The target is the chemotaxis protein CheW from Bacillaceae.

Target sequence: MSKVVVVRTGNEEYAIPLQSVVSIEKIEGITPIPKMPDYVTGMIEKRQNVIPVIDLEYIFYHRFIKPDEHTRLVVVKSGEHIIGILVNEAKEIIEIPSESVKQIGLLASPATAYILGVVSLNDCLVTIINSEVLIGSLEGINVLLAEMESRQ

Starting binder sequence: MEEIDEESAQAALEQLGMSKEEMAKMDMDELVALLERMYQAFKERIGDDREREQQVVEALLRFLKRIWRFRKQQ

This is the structural model for those sequences.
Amino acid sequence: MSKVVVVRTGNEEYAIPLQSVVSIEKIEGITPIPKMPDYVTGMIEKRQNVIPVIDLEYIFYHRFIKPDEHTRLVVVKSGEHIIGILVNEAKEIIEIPSESVKQIGLLASPATAYILGVVSLNDCLVTIINSEVLIGSLEGINVLLAEMESRQ
Amino acid sequence: MEEIDEESAQAALEQLGMSKEEMAKMDMDELVALLERMYQAFKERIGDDREREQQVVEALLRFLKRIWRFRKQQ
Repeated sequence: MSKVVVVRTGNEEYAIPLQSVVSIEKIEGITPIPKMPDYVTGMIEKRQNVIPVIDLEYIFYHRFIKPDEHTRLVVVKSGEHIIGILVNEAKEIIEIPSESVKQIGLLASPATAYILGVVSLNDCLVTIINSEVLIGSLEGINVLLAEMESRQ
Repeated sequence: MEEIDEESAQAALEQLGMSKEEMAKMDMDELVALLERMYQAFKERIGDDREREQQVVEALLRFLKRIWRFRKQQ
């Protein structure tokens, strides 16, 4: 049994293991960062911390999220870093039996290693993702992380 | 940038000799195995392009999710 946050991006449902999640927040003013990869929306300042923001719809679908009242920032730990993942909606936190997860054997490539498996929830198939592996696989992520270090 | 779409996934299925109706009768294990076969067929054509690999996998997952929903309506 493990807890996950179910999110919606690109009209599809994904689940992020709760152990990686620091918080789920409404979006506030996001400050753009020049010369970053396209998936970087910008940064936000929270309690004197600066958190980079990445657009999950862009990462998966090459389309930018158009914020609305459902838009949420899922703040996760990734190694030594705190990173905000922008999603179209954060729907619920649920427990998932480990035996209900069907693993997918596509994981011979770094580009797909973030996929932990799929599970059927309420007649919908939900992709379970490892946010740390996903973030670590992004082209240009080290440029973003270096920029965040310089701004602390 | 060109995205891999459902039409490309459908074409791969026709090449494998599978109909939508046959897929609707499959359980999750069978559908995942089919998705893995489809991915390998695409992988041979796209090589080591990380962005295209991710796009293909997400397109195949969208296709799987649609078939899963279709079988639930039966």

All structures and effects described here are predictions from a structural model, plausible but untested by experiment.

The starting binder is the reference until a design outranks it. Its Met28 rests on target Lys102 and Leu125, its Glu51 hydrogen-bonds to target His62, and its Leu61 grazes a patch around target Ile104. What happens on mutating methionine 28 to leucine, glutamate 51 to lysine and leucine 61 to methionine?

Result: The rank is essentially unchanged, and the reference stays. Leu28 adds target Val118 and Met61 sits against target Ile104, while Lys51 has no stable partner. The conservative hydrophobic swaps probably preserve the fit.

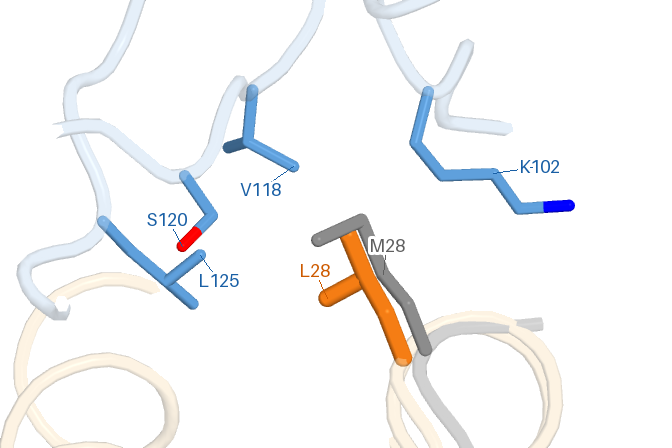
Methionine 28 to leucine, with the old side chain in gray, the new one in orange, and target Lys102, Val118, Ser120 and Leu125 in blue. In every panel, a dashed line is a polar contact in that particular model; a bond that most other predictions lack is treated as absent in the text.

Binder Val32 contacts target Lys102 and Ile104, Val57 contacts target Leu106, Thr112 and Ile115, and Leu61 makes only light contact. How does a design with valine 32 to tryptophan, valine 57 to histidine and leucine 61 to valine fare?

Result: It ranks far lower, with no reliable binding pose. Tryptophan may be too bulky, or histidine too polar for its hydrophobic neighbours, but the mutations cannot be judged separately.

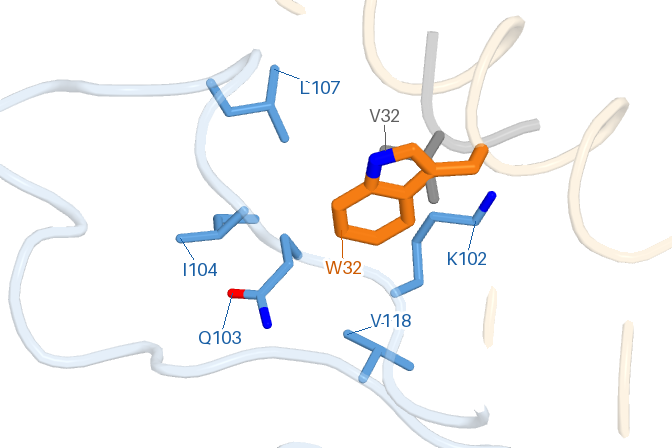
Valine 32 to tryptophan, beside target Lys102, Ile104 and Val118.

Binder Met18 lies in a loop without lasting target contact, Val32 touches target Lys102 and Ile104, and Glu53 hydrogen-bonds to target Ser109. What follows from methionine 18 to alanine, valine 32 to leucine and glutamate 53 to glutamine?

Result: Predicted binding is about the same, so the reference is kept. Leu32 touches only target Lys102, and Gln53 trades the hydrogen bond for packing on target Ala111. A new salt bridge from binder Arg66 to target Glu12 may offset these losses.

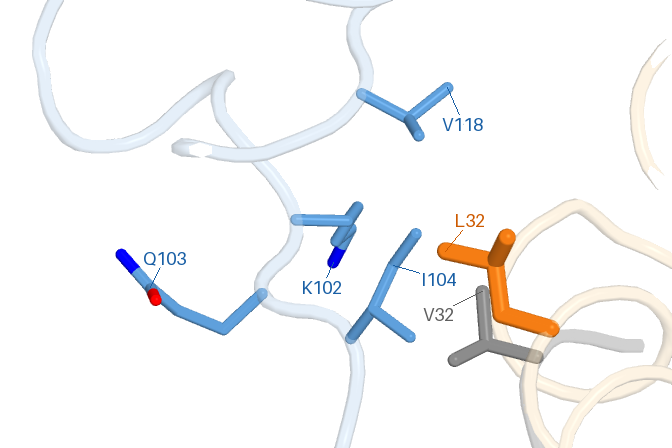
Valine 32 to leucine, beside target Lys102, Ile104 and Val118.

Binder Met28 lies against target Lys102 and Leu125, Glu36 hydrogen-bonds to the backbone of target Gly105, and Arg62 leans on target Glu12 and Tyr61. What is the effect of methionine 28 to histidine, glutamate 36 to threonine and arginine 62 to histidine?

Result: The combination is predicted to weaken binding greatly, and the binder's placement becomes uncertain. Since leucine is tolerated at position 28, a polar ring facing target Leu125 is one possible cause.

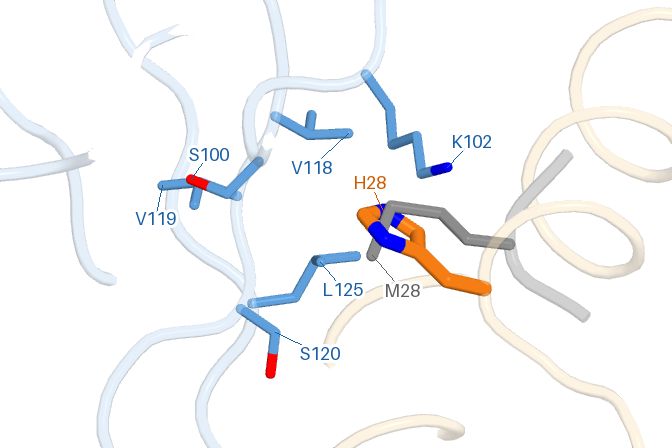
Methionine 28 to histidine, near target Lys102, Val118 and Leu125.

Binder Glu58 hydrogen-bonds to target Tyr14 and Tyr114, Val32 meets target Lys102 and Ile104, and Arg62 meets target Glu12 and Tyr61. Where does a design with valine 32 to leucine, glutamate 58 to proline and arginine 62 to valine rank?

Result: It ranks roughly level with the reference, which stays. Leu32 adds target Val118, Pro58 lies on target Phe60 and Tyr61, and Val62 keeps the arginine's partners. Nonpolar packing may compensate for the lost hydrogen bonds.

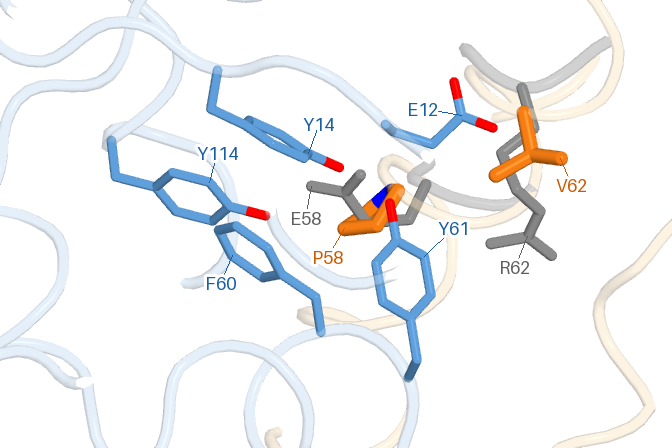
Glutamate 58 to proline and arginine 62 to valine, with target Glu12, Tyr14, Phe60, Tyr61 and Tyr114.

Binder Asp29 forms a salt bridge with target Lys102, Gln55 brushes target His62, and Trp68 hydrogen-bonds to target Ser120 while covering Leu125. What comes of aspartate 29 to tryptophan, glutamine 55 to tyrosine and tryptophan 68 to asparagine?

Result: The design ranks much lower, and no dependable complex emerges. Losing the salt bridge, the broad indole surface at position 68, or both could be responsible.

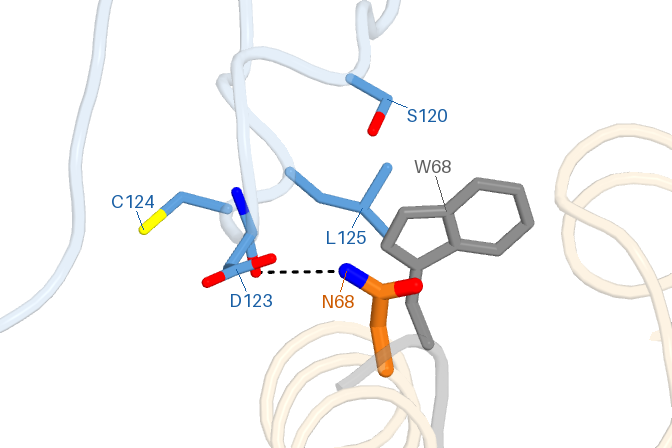
Tryptophan 68 to asparagine, beside target Ser120, Asp123, Cys124 and Leu125.

Binder Glu36 bonds to the backbone of target Gly105, Glu58 bonds to target Tyr14 and Tyr114, and Leu64 touches target Leu125. How do glutamate 36 to leucine, glutamate 58 to alanine and leucine 64 to valine affect the ranking?

Result: It hardly moves, and the reference is retained. Leu36 contacts target Leu106 and Leu107, Ala58 contacts target Phe60 and Tyr61, and Val64 scarcely reaches target Leu125. Hydrophobic contact again seems able to replace hydrogen bonds from glutamate.

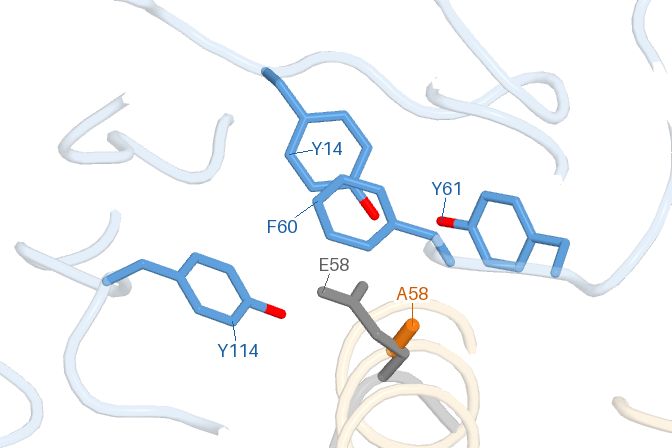
Glutamate 58 to alanine, among target Tyr14, Phe60, Tyr61 and Tyr114.

Binder Lys65 makes a salt bridge with target Glu12, hydrogen-bonds to the target's Thr127 and Glu13 backbone, and lies along its Leu125. What does lysine 65 to proline do?

Result: This mutation is predicted to weaken binding. Pro65 still touches target Glu12 and Leu125 but makes none of the polar bonds, and binder Glu58 loses its bonds to the target tyrosines. The lysine's network probably matters, although proline may also strain the helix.

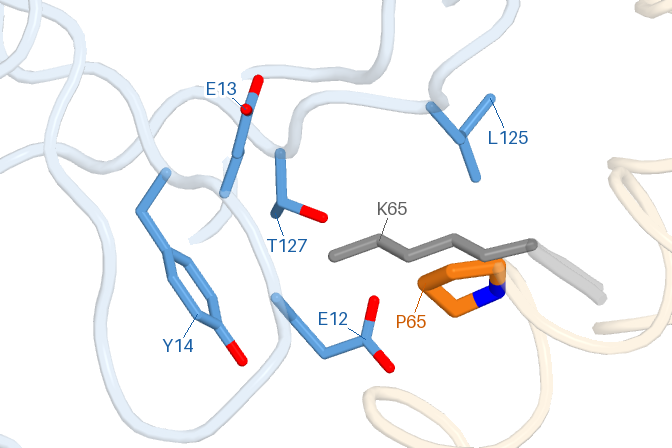
Lysine 65 to proline, near target Glu12, Glu13, Leu125 and Thr127.

Binder Gln55 only skims target His62. How does glutamine 55 to arginine compare with the reference?

Result: The two rank about equally, and the mutation is not kept. Arg55 packs against target His62 and hydrogen-bonds to it, perhaps gaining little over the bonds both could make with water.

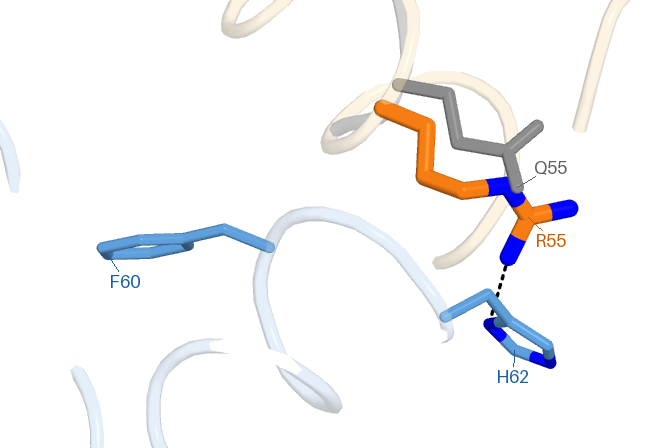
Glutamine 55 to arginine, with target Phe60 and His62.

Binder Leu35 lightly touches target Ile104 and Leu106, Lys65 bonds to target Glu12, Glu13 and Thr127, and Trp68 engages target Ser120 and Leu125. What happens with leucine 35 to methionine, lysine 65 to phenylalanine and tryptophan 68 to tyrosine?

Result: Binding is predicted to weaken sharply, leaving no trustworthy pose. Phenylalanine cannot make lysine's polar bonds and tyrosine may not reach where tryptophan does, so either could contribute.

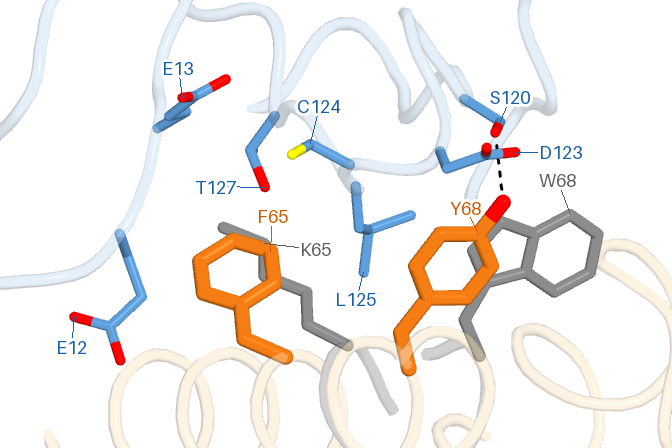
Lysine 65 to phenylalanine and tryptophan 68 to tyrosine, with target Glu12, Ser120, Leu125 and Thr127.

Binder Gln54 hydrogen-bonds to the backbone of target Ile59 and rests on target Tyr114. What is the effect of glutamine 54 to arginine?

Result: The design ranks higher and becomes the reference. Arg54 packs against target Ile59, Phe60 and Tyr114, while binder Glu53 gains contact with target Ala111 and binder Gln55 bonds to target His62. The longer side chain likely covers this largely aromatic surface more fully.

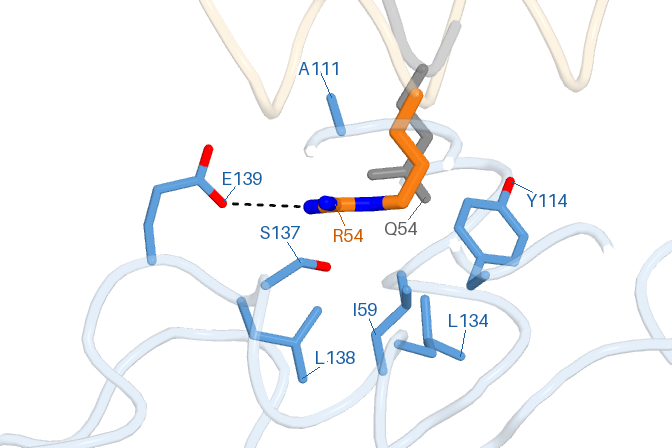
Glutamine 54 to arginine, near target Ile59, Tyr114, Ser137 and Glu139.

With Arg54 carried forward, binder Gln40 grazes target Leu106, Glu53 contacts target Ser109 and Ala111, and Leu61 sits loosely by target Ile104, Ile115, Val118 and Thr127. How do glutamine 40 to phenylalanine, glutamate 53 to methionine and leucine 61 to tryptophan fare?

Result: This design ranks far lower. Phe40 and Met53 make little contact. Trp61 presses on target Ile104 and Val118, but binder Leu35 loses target Ile104 and binder Trp68 loses target Ser120, suggesting that the large ring displaces its neighbours.

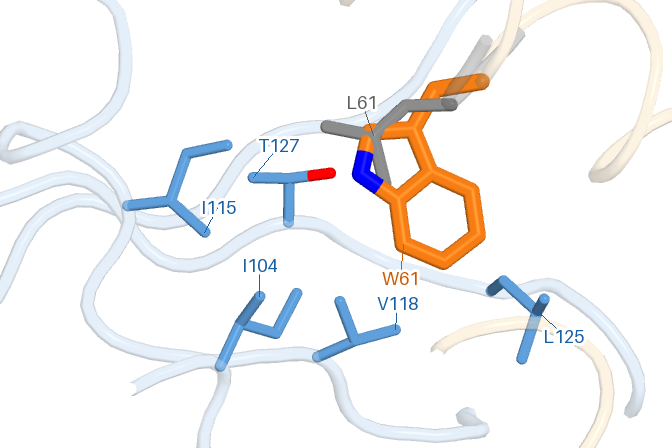
Leucine 61 to tryptophan, among target Ile104, Ile115, Val118 and Thr127.

Binder Asp29 pairs with the charge of target Lys102, Val32 touches the same lysine, and Glu58 bonds to target Tyr14 and Tyr114. What follows from aspartate 29 to threonine, valine 32 to isoleucine and glutamate 58 to phenylalanine?

Result: Together they are predicted to weaken binding. Ile32 adds target Ile104 and Phe58 nestles among the target's aromatic rings, but Thr29 loses contact and binder Arg54 leaves target Tyr114. Since proline and alanine are tolerated at position 58, crowding or the missing salt bridge is a likelier cause than the lost hydrogen bonds.

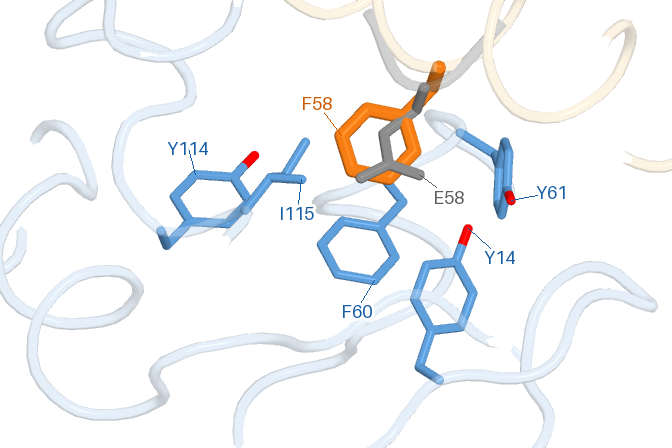
Glutamate 58 to phenylalanine, among target Tyr14, Phe60, Tyr61, Tyr114 and Ile115.

In the current reference, binder Gln55 both touches and hydrogen-bonds to target His62. What does glutamine 55 to arginine do in this setting?

Result: Predicted binding again changes little, and glutamine stays. Arg55 keeps the packing on target His62 without the hydrogen bond, which suggests that this bond is worth little.

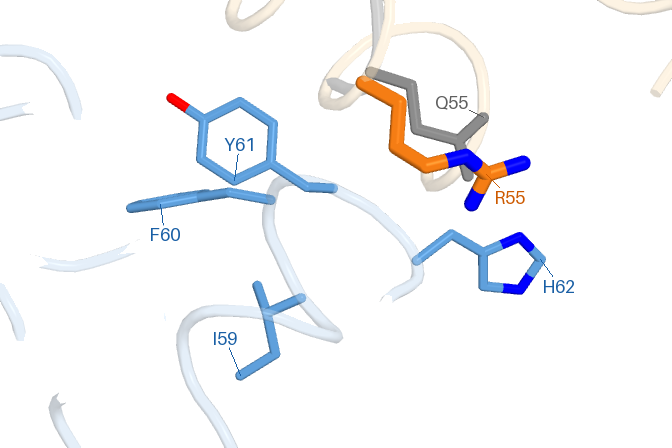
Glutamine 55 to arginine, beside target Ile59, Phe60, Tyr61 and His62.

Binder Arg50 rests on target Ala111, Leu61 loosely faces the patch around target Ile104 and Val118, and Leu64 now only brushes target Leu125. Where does a design with arginine 50 to methionine, leucine 61 to glutamate and leucine 64 to isoleucine rank?

Result: It ranks much lower. Met50 contacts target Pro110, Ala111 and Ser137, Glu61 hydrogen-bonds to target Thr127, and Ile64 remains marginal. Burying a charge at position 61 probably costs more than that bond repays, though this mutation is not tested alone.

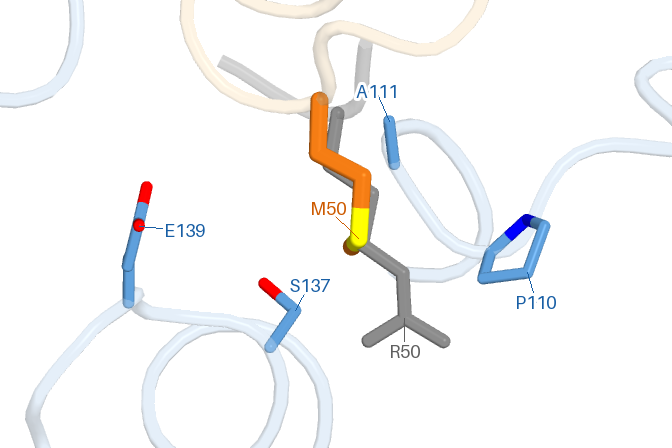
Arginine 50 to methionine, with target Pro110, Ala111, Ser137 and Glu139.

Binder Val57 touches target Thr112 and Ile115, Arg62 lies on target Glu12 and Tyr61 near the like-charged target Arg63, and Lys72 meets target Asp123. What comes of valine 57 to isoleucine, arginine 62 to valine and lysine 72 to alanine?

Result: The set is predicted to strengthen binding and becomes the reference. Ile57 adds target Leu106, while Val62 and Ala72 keep the existing packing. Fuller hydrophobic contact and less charge repulsion may both help, but neither is isolated, and an earlier design containing Val62 shows no gain.

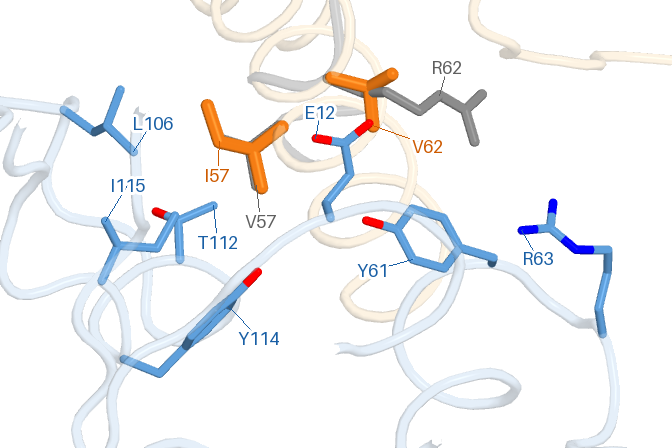
Valine 57 to isoleucine and arginine 62 to valine, with target Glu12, Tyr61, Arg63, Leu106, Thr112 and Ile115.

This design is the best overall and ranks far higher than the start. It carries glutamine 54 to arginine, valine 57 to isoleucine, arginine 62 to valine and lysine 72 to alanine.

Final binder sequence: MEEIDEESAQAALEQLGMSKEEMAKMDMDELVALLERMYQAFKERIGDDRERERQVIEALLVFLKRIWRFRAQQ

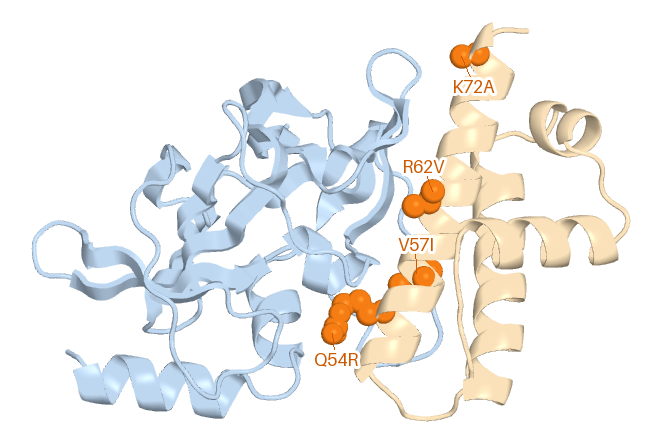
The whole final complex, with the target in pale blue, the binder in pale orange and the side chains that differ from the start as orange spheres.

The predictions favor a binder that meets CheW with its third and fourth helices. On the fourth, the clearest preference is arginine at position 54, lying across target Ile59, Phe60 and Tyr114. Isoleucine at 57, against target Leu106, Thr112 and Ile115, is favored together with small, uncharged residues at 62 and 72. Binder Lys65 appears worth keeping for its bonds to target Glu13 and Thr127, although binder Arg69 supplies the salt bridge to target Glu12 in the final model.

Evidence from combined mutations also favors tryptophan at binder position 68, over target Ser120 and Leu125, and a medium-sized hydrophobic residue such as leucine or methionine at 61. On the third helix, it points to aliphatic side chains at 28 and 32 and aspartate at 29, all around target Lys102.

The predictions argue against proline at binder position 65. Less certainly, they disfavor valine, tryptophan or glutamate at 61, large aromatic rings at 32, 58 or 65, and histidine at 28 or 57. Extra contact alone is a poor guide, as bonding to target His62 brings no evident gain in predicted binding.